# Side-chain replacements in a minibinder against a Nif11-like leader peptide

The target is a Nif11-like leader peptide family natural product from Cyanophyceae, possibly one domain of it.

Target sequence: MSVEAVNQFLQKVAEDQSLQTELASVLGTPNDRDLTTELAKQNGYDFTSEELWAEVQKRQAELTQKQEAGELEMSDEELEAVAGGVSPI

Starting 63-residue, two-helix binder: SSRELRKAIFMTIIQIEFAISEIRRKRKEAGGSPEAKKEIAKLIKQLKILLKLFKRLERRQAQ

Structure prediction before any mutation:
């Protein structure tokens, strides 16, 4: 039981479309807190609902901060830099 | 509803973070191959859409 288990579950969800679909089917229901931790346990990840939602809220705050700072702006120039392999270092 | 908004925010965060991770991984692994550049371009387009959605969802949550 740990934040580490939450992070591993979220990585698996991102990589596994079937698991992502299952998660989407239980989220937003009245019992989603219990159903989400049960789905995670069935997939080998043991954590509490409180640990899951604390980590999600942390990630939301971090992403909001980056977006407000402009760190997540993706322009055509950034696409060109990726394509050309140019490094400012 | 509040639960549905929380769900949408959760799923959007997962998709954003995965897209960013995939862009970084493909930059490192592919060394600039034409296939990798095309895949990265698709991920950037998807990421732009997800970031706009995330901003809209957060505005709704704040209301």
């Amino acid at each position: 039981m740990s934040v580490e288990a939450v992070n591993q579950f979220l990585q698996k969800v991102a990589e596994d479309q079937s698991l992502q679909t299952e998660l989407a089917s239980v989220l937003g229901t009245p019992n989603d807190r219990d159903l989400t931790t049960e789905l995670a346990k069935q997939n080998g990840y043991d954590f509490t609902s409180e640990e899951l939602w604390a980590e999600v809220q942390k990630r939301q705050a971090e992403l909001t901060q980056k977006q407000e700072a402009g760190e997540l702006e993706m322009s055509d120039e950034e696409l060109e830099a990726v394509a050309g392999g140019v490094s400012p270092i | 509803s509040s639960r549905e908004l929380r769900k949408a925010i959760f799923m959007t965060i997962i998709q954003i973070e995965f897209a960013i991770s995939e862009i970084r991984r493909k930059r490192k692994e592919a060394g600039g191959s034409p296939e990798a550049k095309k895949e990265i371009a698709k991920l950037i387009k998807q990421l732009k859409i997800l970031l706009k959605l995330f901003k809209r969802l957060e505005r709704r949550q704040a209301q």

The site is mostly helical. Target Leu10, Leu23, Leu27, Leu52, Trp53 and Val56 form a hydrophobic pocket facing binder helix 1, while target Leu72, Met74, Leu79 and Val82 face helix 2. Both helices meet target Gln60 and Leu63, and target Asp32, Arg59 and Asp76 supply charges.

All structures and outcomes described here are computed predictions, untested by experiment. Each mutant is built on and compared with the best design so far, called the reference. Residues belong to the binder unless assigned to the target.

## Mutant 1

With Phe10Ile, Arg27Leu and Leu51Gly, predicted binding is reduced. Phe10 touches all six pocket residues, whereas isoleucine reaches only target Leu27, Trp53 and Val56. Gly51 keeps a backbone hydrogen bond to target Gln67 but loses target Leu72, and binder Leu27 only grazes the surface. Thinner hydrophobic packing is the likely cost.

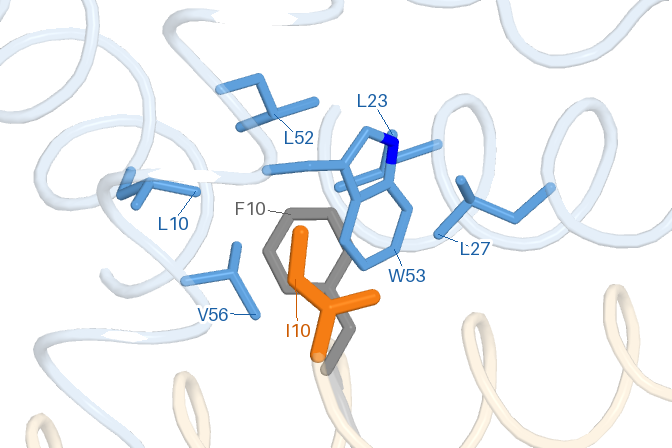
Phe10Ile among target Leu23, Leu27, Trp53 and Val56, with the old side chain gray, the new one orange and target residues blue. Dashes in these pictures mark polar contacts in a single prediction; the text goes by what most predictions agree on, which may be fewer bonds.

## Mutant 2

The calculation disfavors Met11Lys, Ile13Leu and Phe54Met together. Lys11 gives up methionine's contacts with target Gln20, Leu23 and Leu27, a largely nonpolar patch that probably suits a charge poorly. Met54 retains target Gln60 but loses target Leu63 and Thr64, while position 13 shifts from target Gln60 to target Val56 and Arg59.

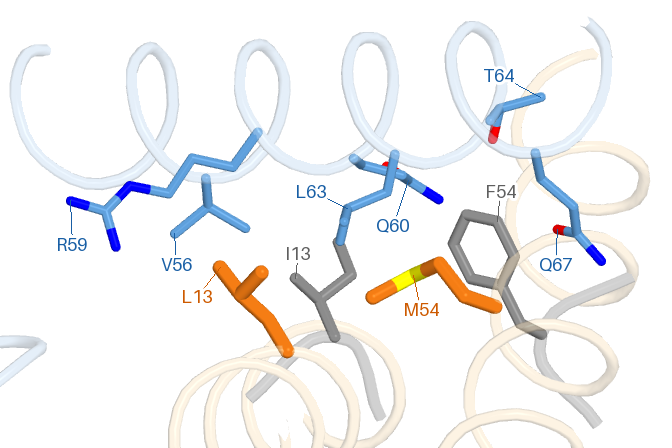
Ile13Leu and Phe54Met beside target Val56, Arg59, Gln60 and Leu63.

## Mutant 3

Arg3Pro, Phe10Ile and Glu58Leu make the design far less likely to bind, by the model. No reliable bound arrangement emerges, so the new contacts are unknown. Isoleucine may underfill the pocket, proline may disturb the helix beside target Gly28 to Pro30, and leucine cannot reproduce glutamate's side-chain hydrogen bonds.

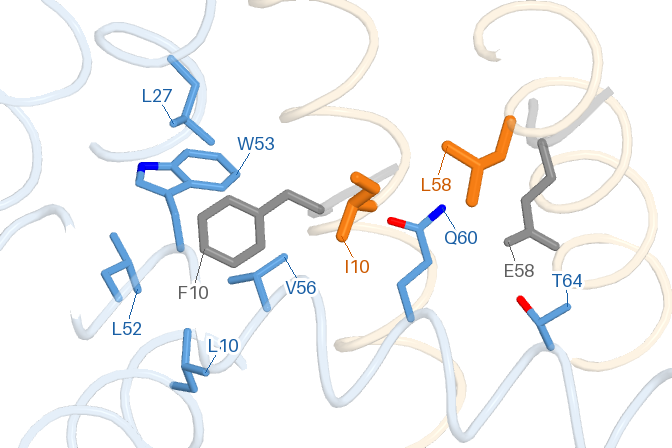
Phe10Ile and Glu58Leu laid onto the reference pose, near target Trp53, Val56, Gln60 and Thr64.

## Mutant 4

With Ala41Val and Glu58Val, both in helix 2, predicted binding is improved, and this mutant becomes the reference. Val58 exchanges hydrogen bonds to target Gln60 and Thr64 for packing against that glutamine, possibly avoiding the cost of desolvating a carboxylate. Val41 only brushes target Leu79 and Ala83. Neither replacement can be credited alone.

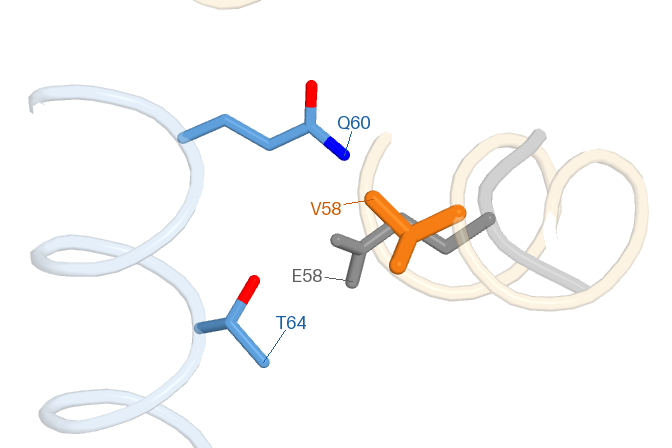
Glu58Val beside target Gln60 and Thr64.

## Mutant 5

Lys7Glu with Val41Pro is strongly disfavored by the calculation. Lys7 donates a hydrogen bond to the backbone of target Ala24; glutamate loses it and approaches target Asp32, where repulsion is expected. Pro41 makes no lasting target contact and, lacking an amide hydrogen, may distort helix 2.

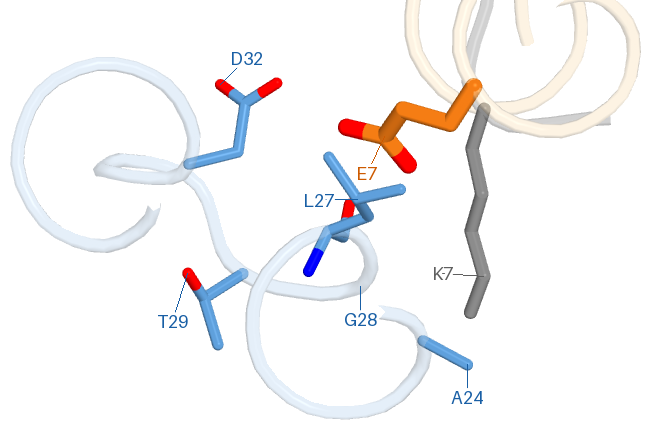
Lys7Glu near target Ala24, Leu27 and Asp32.

## Mutant 6

Combining Arg3Phe, Glu17Pro and Leu51Asn reduces predicted binding. Phe3 keeps arginine's contacts with the target loop, and Asn51 adds a hydrogen bond to the backbone of target Leu72. Pro17 touches target Leu63 but forfeits the salt bridge to target Arg59 and may bend helix 1, plausibly outweighing the added bond.

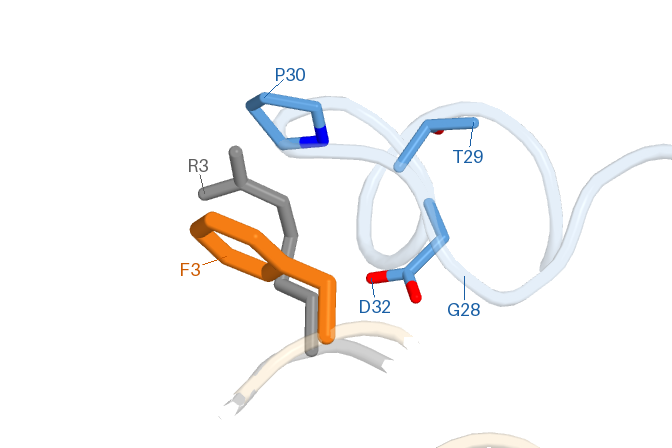
Arg3Phe beside target Gly28, Thr29 and Pro30.

## Mutant 7

The mutant carrying Glu4Arg, Leu51Phe and Lys55Leu is less likely to bind, by the model. Phe51 rests against target Leu63 and Gln67, losing target Leu72 and the backbone hydrogen bond that Leu51 makes. The ring may fit this spot less well. Leu55 preserves contact with target Gln67, and Arg4 has no consistent partner.

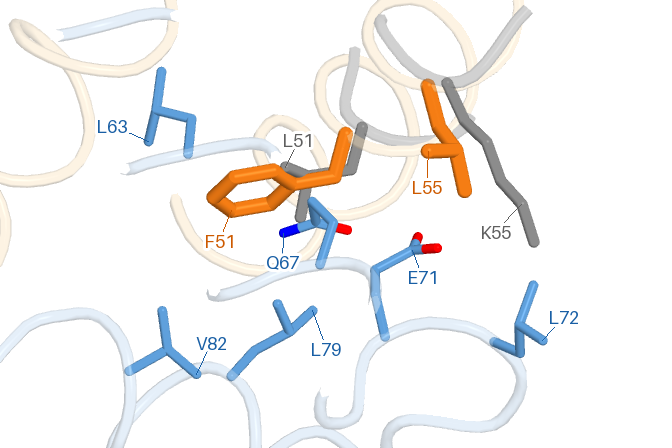
Leu51Phe and Lys55Leu near target Leu63, Gln67 and Leu72.

## Mutant 8

With Glu17Leu and Lys48Arg, predicted binding is greatly reduced, and the binder cannot be placed with confidence. In the reference, Glu17 pairs with target Arg59 and Lys48 hydrogen-bonds to the backbone of target Met74. Leucine cannot form the salt bridge, a plausible cause, although the two replacements are not separated here.

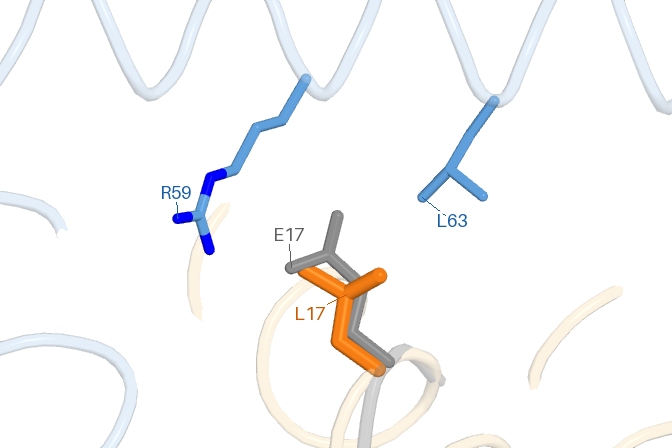
Glu17Leu laid onto the reference pose, beside target Arg59 and Leu63.

## Mutant 9

Met11Tyr, Lys37Trp and Lys45Leu are together heavily disfavored by the calculation. Tyr11 touches target Ala24 instead of target Gln20, Leu23 and Leu27, suggesting that a rigid ring cannot settle where flexible methionine does. Trp37 loses lysine's contact with target Ala83, neighboring helix 2 residues release target Val82, and position 45 stays outside the interface.

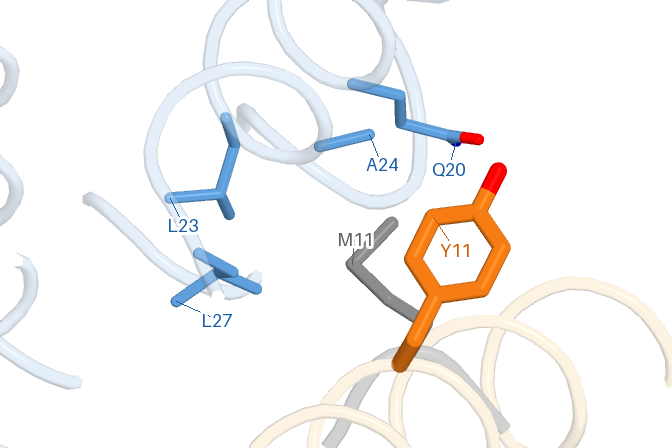
Met11Tyr among target Gln20, Leu23, Ala24 and Leu27.

## Mutant 10

By the model, Ile13Phe with Phe54Ala is much less likely to bind. Both original residues lie against target Gln60 and Leu63, one from each binder helix. No dependable complex is predicted, so crowding at position 13 and a cavity at position 54 remain conjectures.

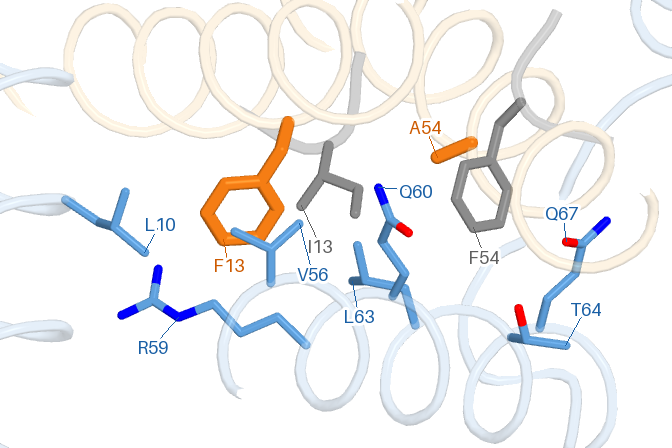
Ile13Phe and Phe54Ala with target Arg59, Gln60, Leu63 and Thr64.

## Mutant 11

Ile14Phe and Leu51Val sharply reduce predicted binding. Phe14 keeps target Val13 and trades target Ala14 for target Leu10. Val51 retains target Leu72 but loses the backbone hydrogen bond to target Gln67. These modest shifts do not explain so large a drop; ring bulk and valine's lower helix propensity may contribute.

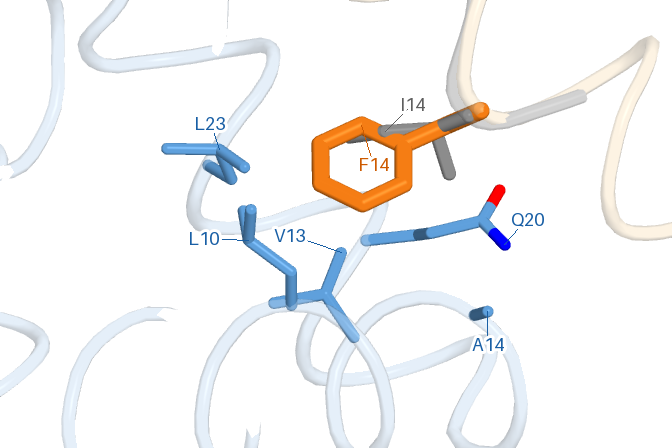
Ile14Phe near target Leu10, Val13 and Ala14.

## Mutant 12

The calculation strongly disfavors Phe10Gly with Arg27Met and finds no trustworthy binding geometry. Glycine removes the ring that fills the target pocket and probably loosens helix 1. Methionine is also unlikely to preserve the hydrogen bond between Arg27 and target Ser87.

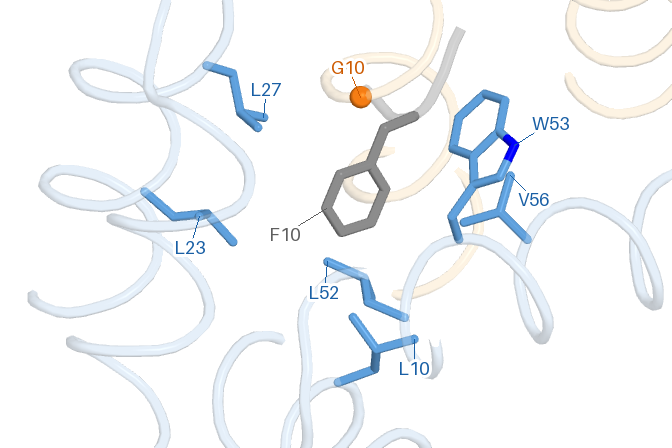
Phe10Gly with target Leu10, Leu23, Leu27, Leu52, Trp53 and Val56.

## Mutant 13

With Ile9Met and Arg27Leu, predicted binding is reduced. Met9 touches target Gln60 just as isoleucine does. Binder Leu27, shorter than arginine and without a side-chain donor, loses both packing and hydrogen bonding to target Ser87. That loss may contribute, along with Val58 parting from target Gln60.

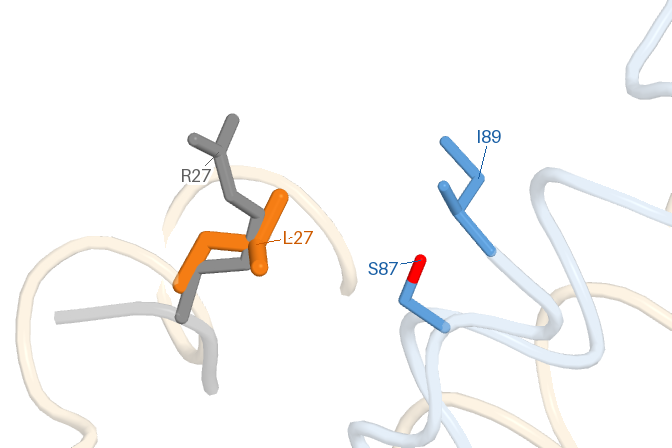
Arg27Leu near target Ser87 and Ile89.

## Mutant 14

The calculation favors Glu29Ile, Lys45Tyr and Lys48Arg, and all three pass into the reference. Arg48 exchanges lysine's contacts with target Met74 for a salt bridge to target Asp76, a pairing well suited to its guanidinium group. Ile29 and Tyr45 make no persistent target contact. The salt bridge is a plausible explanation, but it is not isolated, and the same arginine does not rescue mutant 8.

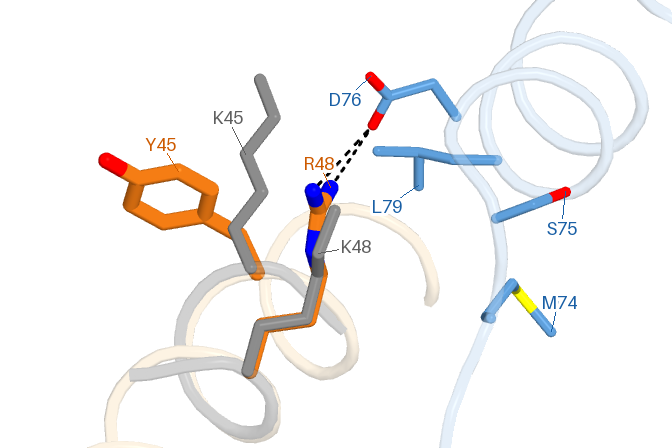
Lys48Arg and Lys45Tyr with target Met74, Asp76 and Leu79.

## Mutant 15

Arg6His with Ile40Glu leaves the design less likely to bind, by the model. The shorter, mostly neutral histidine loses arginine's salt bridge to target Asp32 and its packing against target Trp53. Glu40 still touches target Val82, but placing a charge against this nonpolar residue is probably costly.

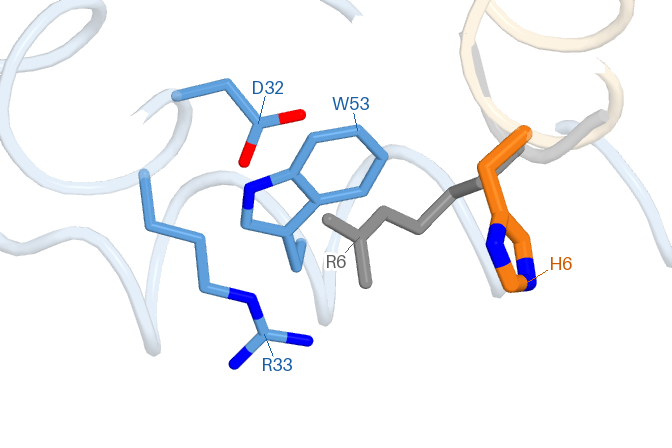
Arg6His near target Asp32, Arg33 and Trp53.

## Mutant 16

With Arg27Lys, Lys52Arg and Arg56Glu, predicted binding is essentially unchanged, and the reference is kept. Positions 27 and 52 retain their positive charge and only skim the target, before and after. The charge reversal at position 56 lies outside the interface, which probably explains its tolerance.

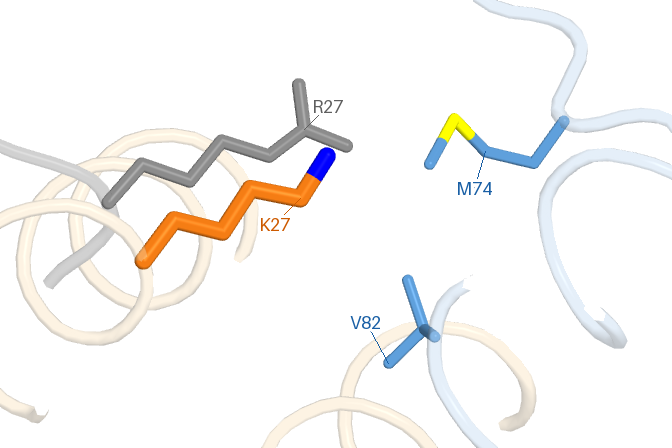
Arg27Lys near target Met74 and Val82.

## Mutant 17

Ile9Phe with Leu51Trp is strongly disfavored by the calculation. Phe9 keeps contact with target Gln60. Trp51 spreads across target Leu63, Gln67 and Leu72 but loses the backbone hydrogen bond. Meanwhile Met11 parts from target Leu23 and Ile44 from target Met74, suggesting that the added bulk disturbs packing elsewhere.

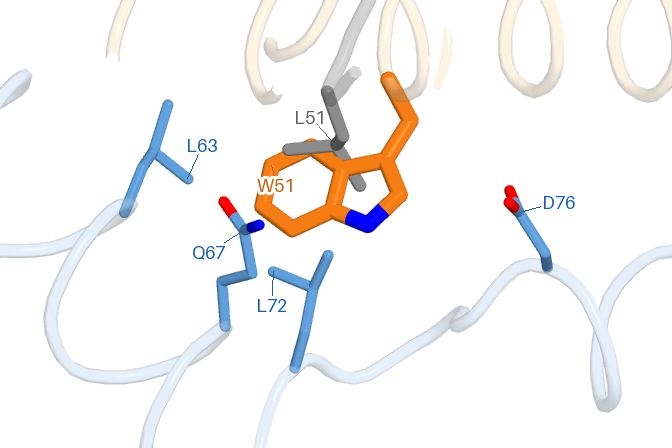
Leu51Trp among target Leu63, Gln67 and Leu72.

## Mutant 18

Ile13Thr and Leu51Asn greatly reduce predicted binding. Thr13 keeps isoleucine's partners, target Arg59, Gln60 and Leu63, and Asn51 again adds a hydrogen bond to the backbone of target Leu72. Val58 and Gln61 both lose target Gln60. The contacts hardly account for the size of the effect, which may reflect burial of two polar side chains.

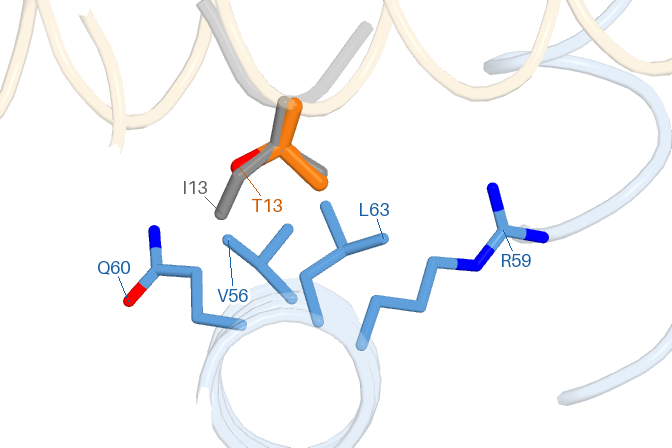
Ile13Thr beside target Val56, Arg59, Gln60 and Leu63.

## Final design and target preferences

The best design overall is mutant 14, carrying Glu29Ile, Ala41Val, Lys45Tyr, Lys48Arg and Glu58Val. Its predicted binding is improved over the start, and its interface is modelled with confidence.

Final sequence: SSRELRKAIFMTIIQIEFAISEIRRKRKIAGGSPEAKKEIVKLIYQLRILLKLFKRLVRRQAQ

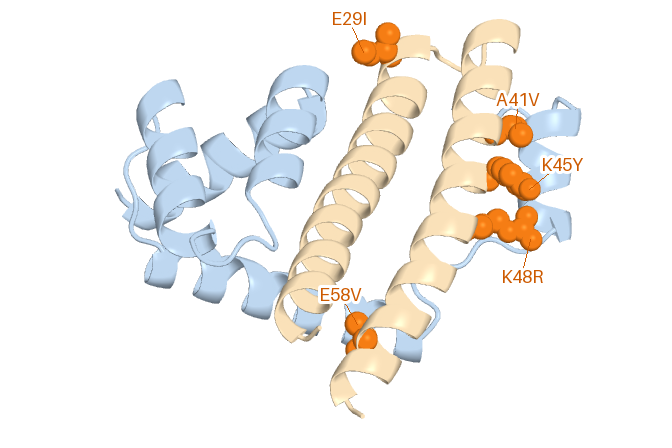
The final complex, with the target pale blue, the binder pale orange and side chains that differ from the start as orange spheres.

Because every mutant combines replacements, preferences at single positions are inferences. The predictions favor a hydrophobic core with phenylalanine at binder position 10 in the target pocket, flexible methionine at 11, isoleucines at 13 and 14, leucine at 51 and phenylalanine at 54. Aliphatic residues at 40, 41 and 44 cover the target surface from Met74 to Ala83, and valine at 58 meets target Gln60.

Around this core, the predictions favor complementary polar groups: Arg6 with target Asp32, Glu17 with target Arg59, Arg48 with target Asp76, and Lys7 with the backbone of target Ala24. They disfavor smaller side chains at 10 and 54, aromatic rings at 11, 13, 14 or 51, polar groups on nonpolar patches, an acid beside target Asp32, and proline within either helix.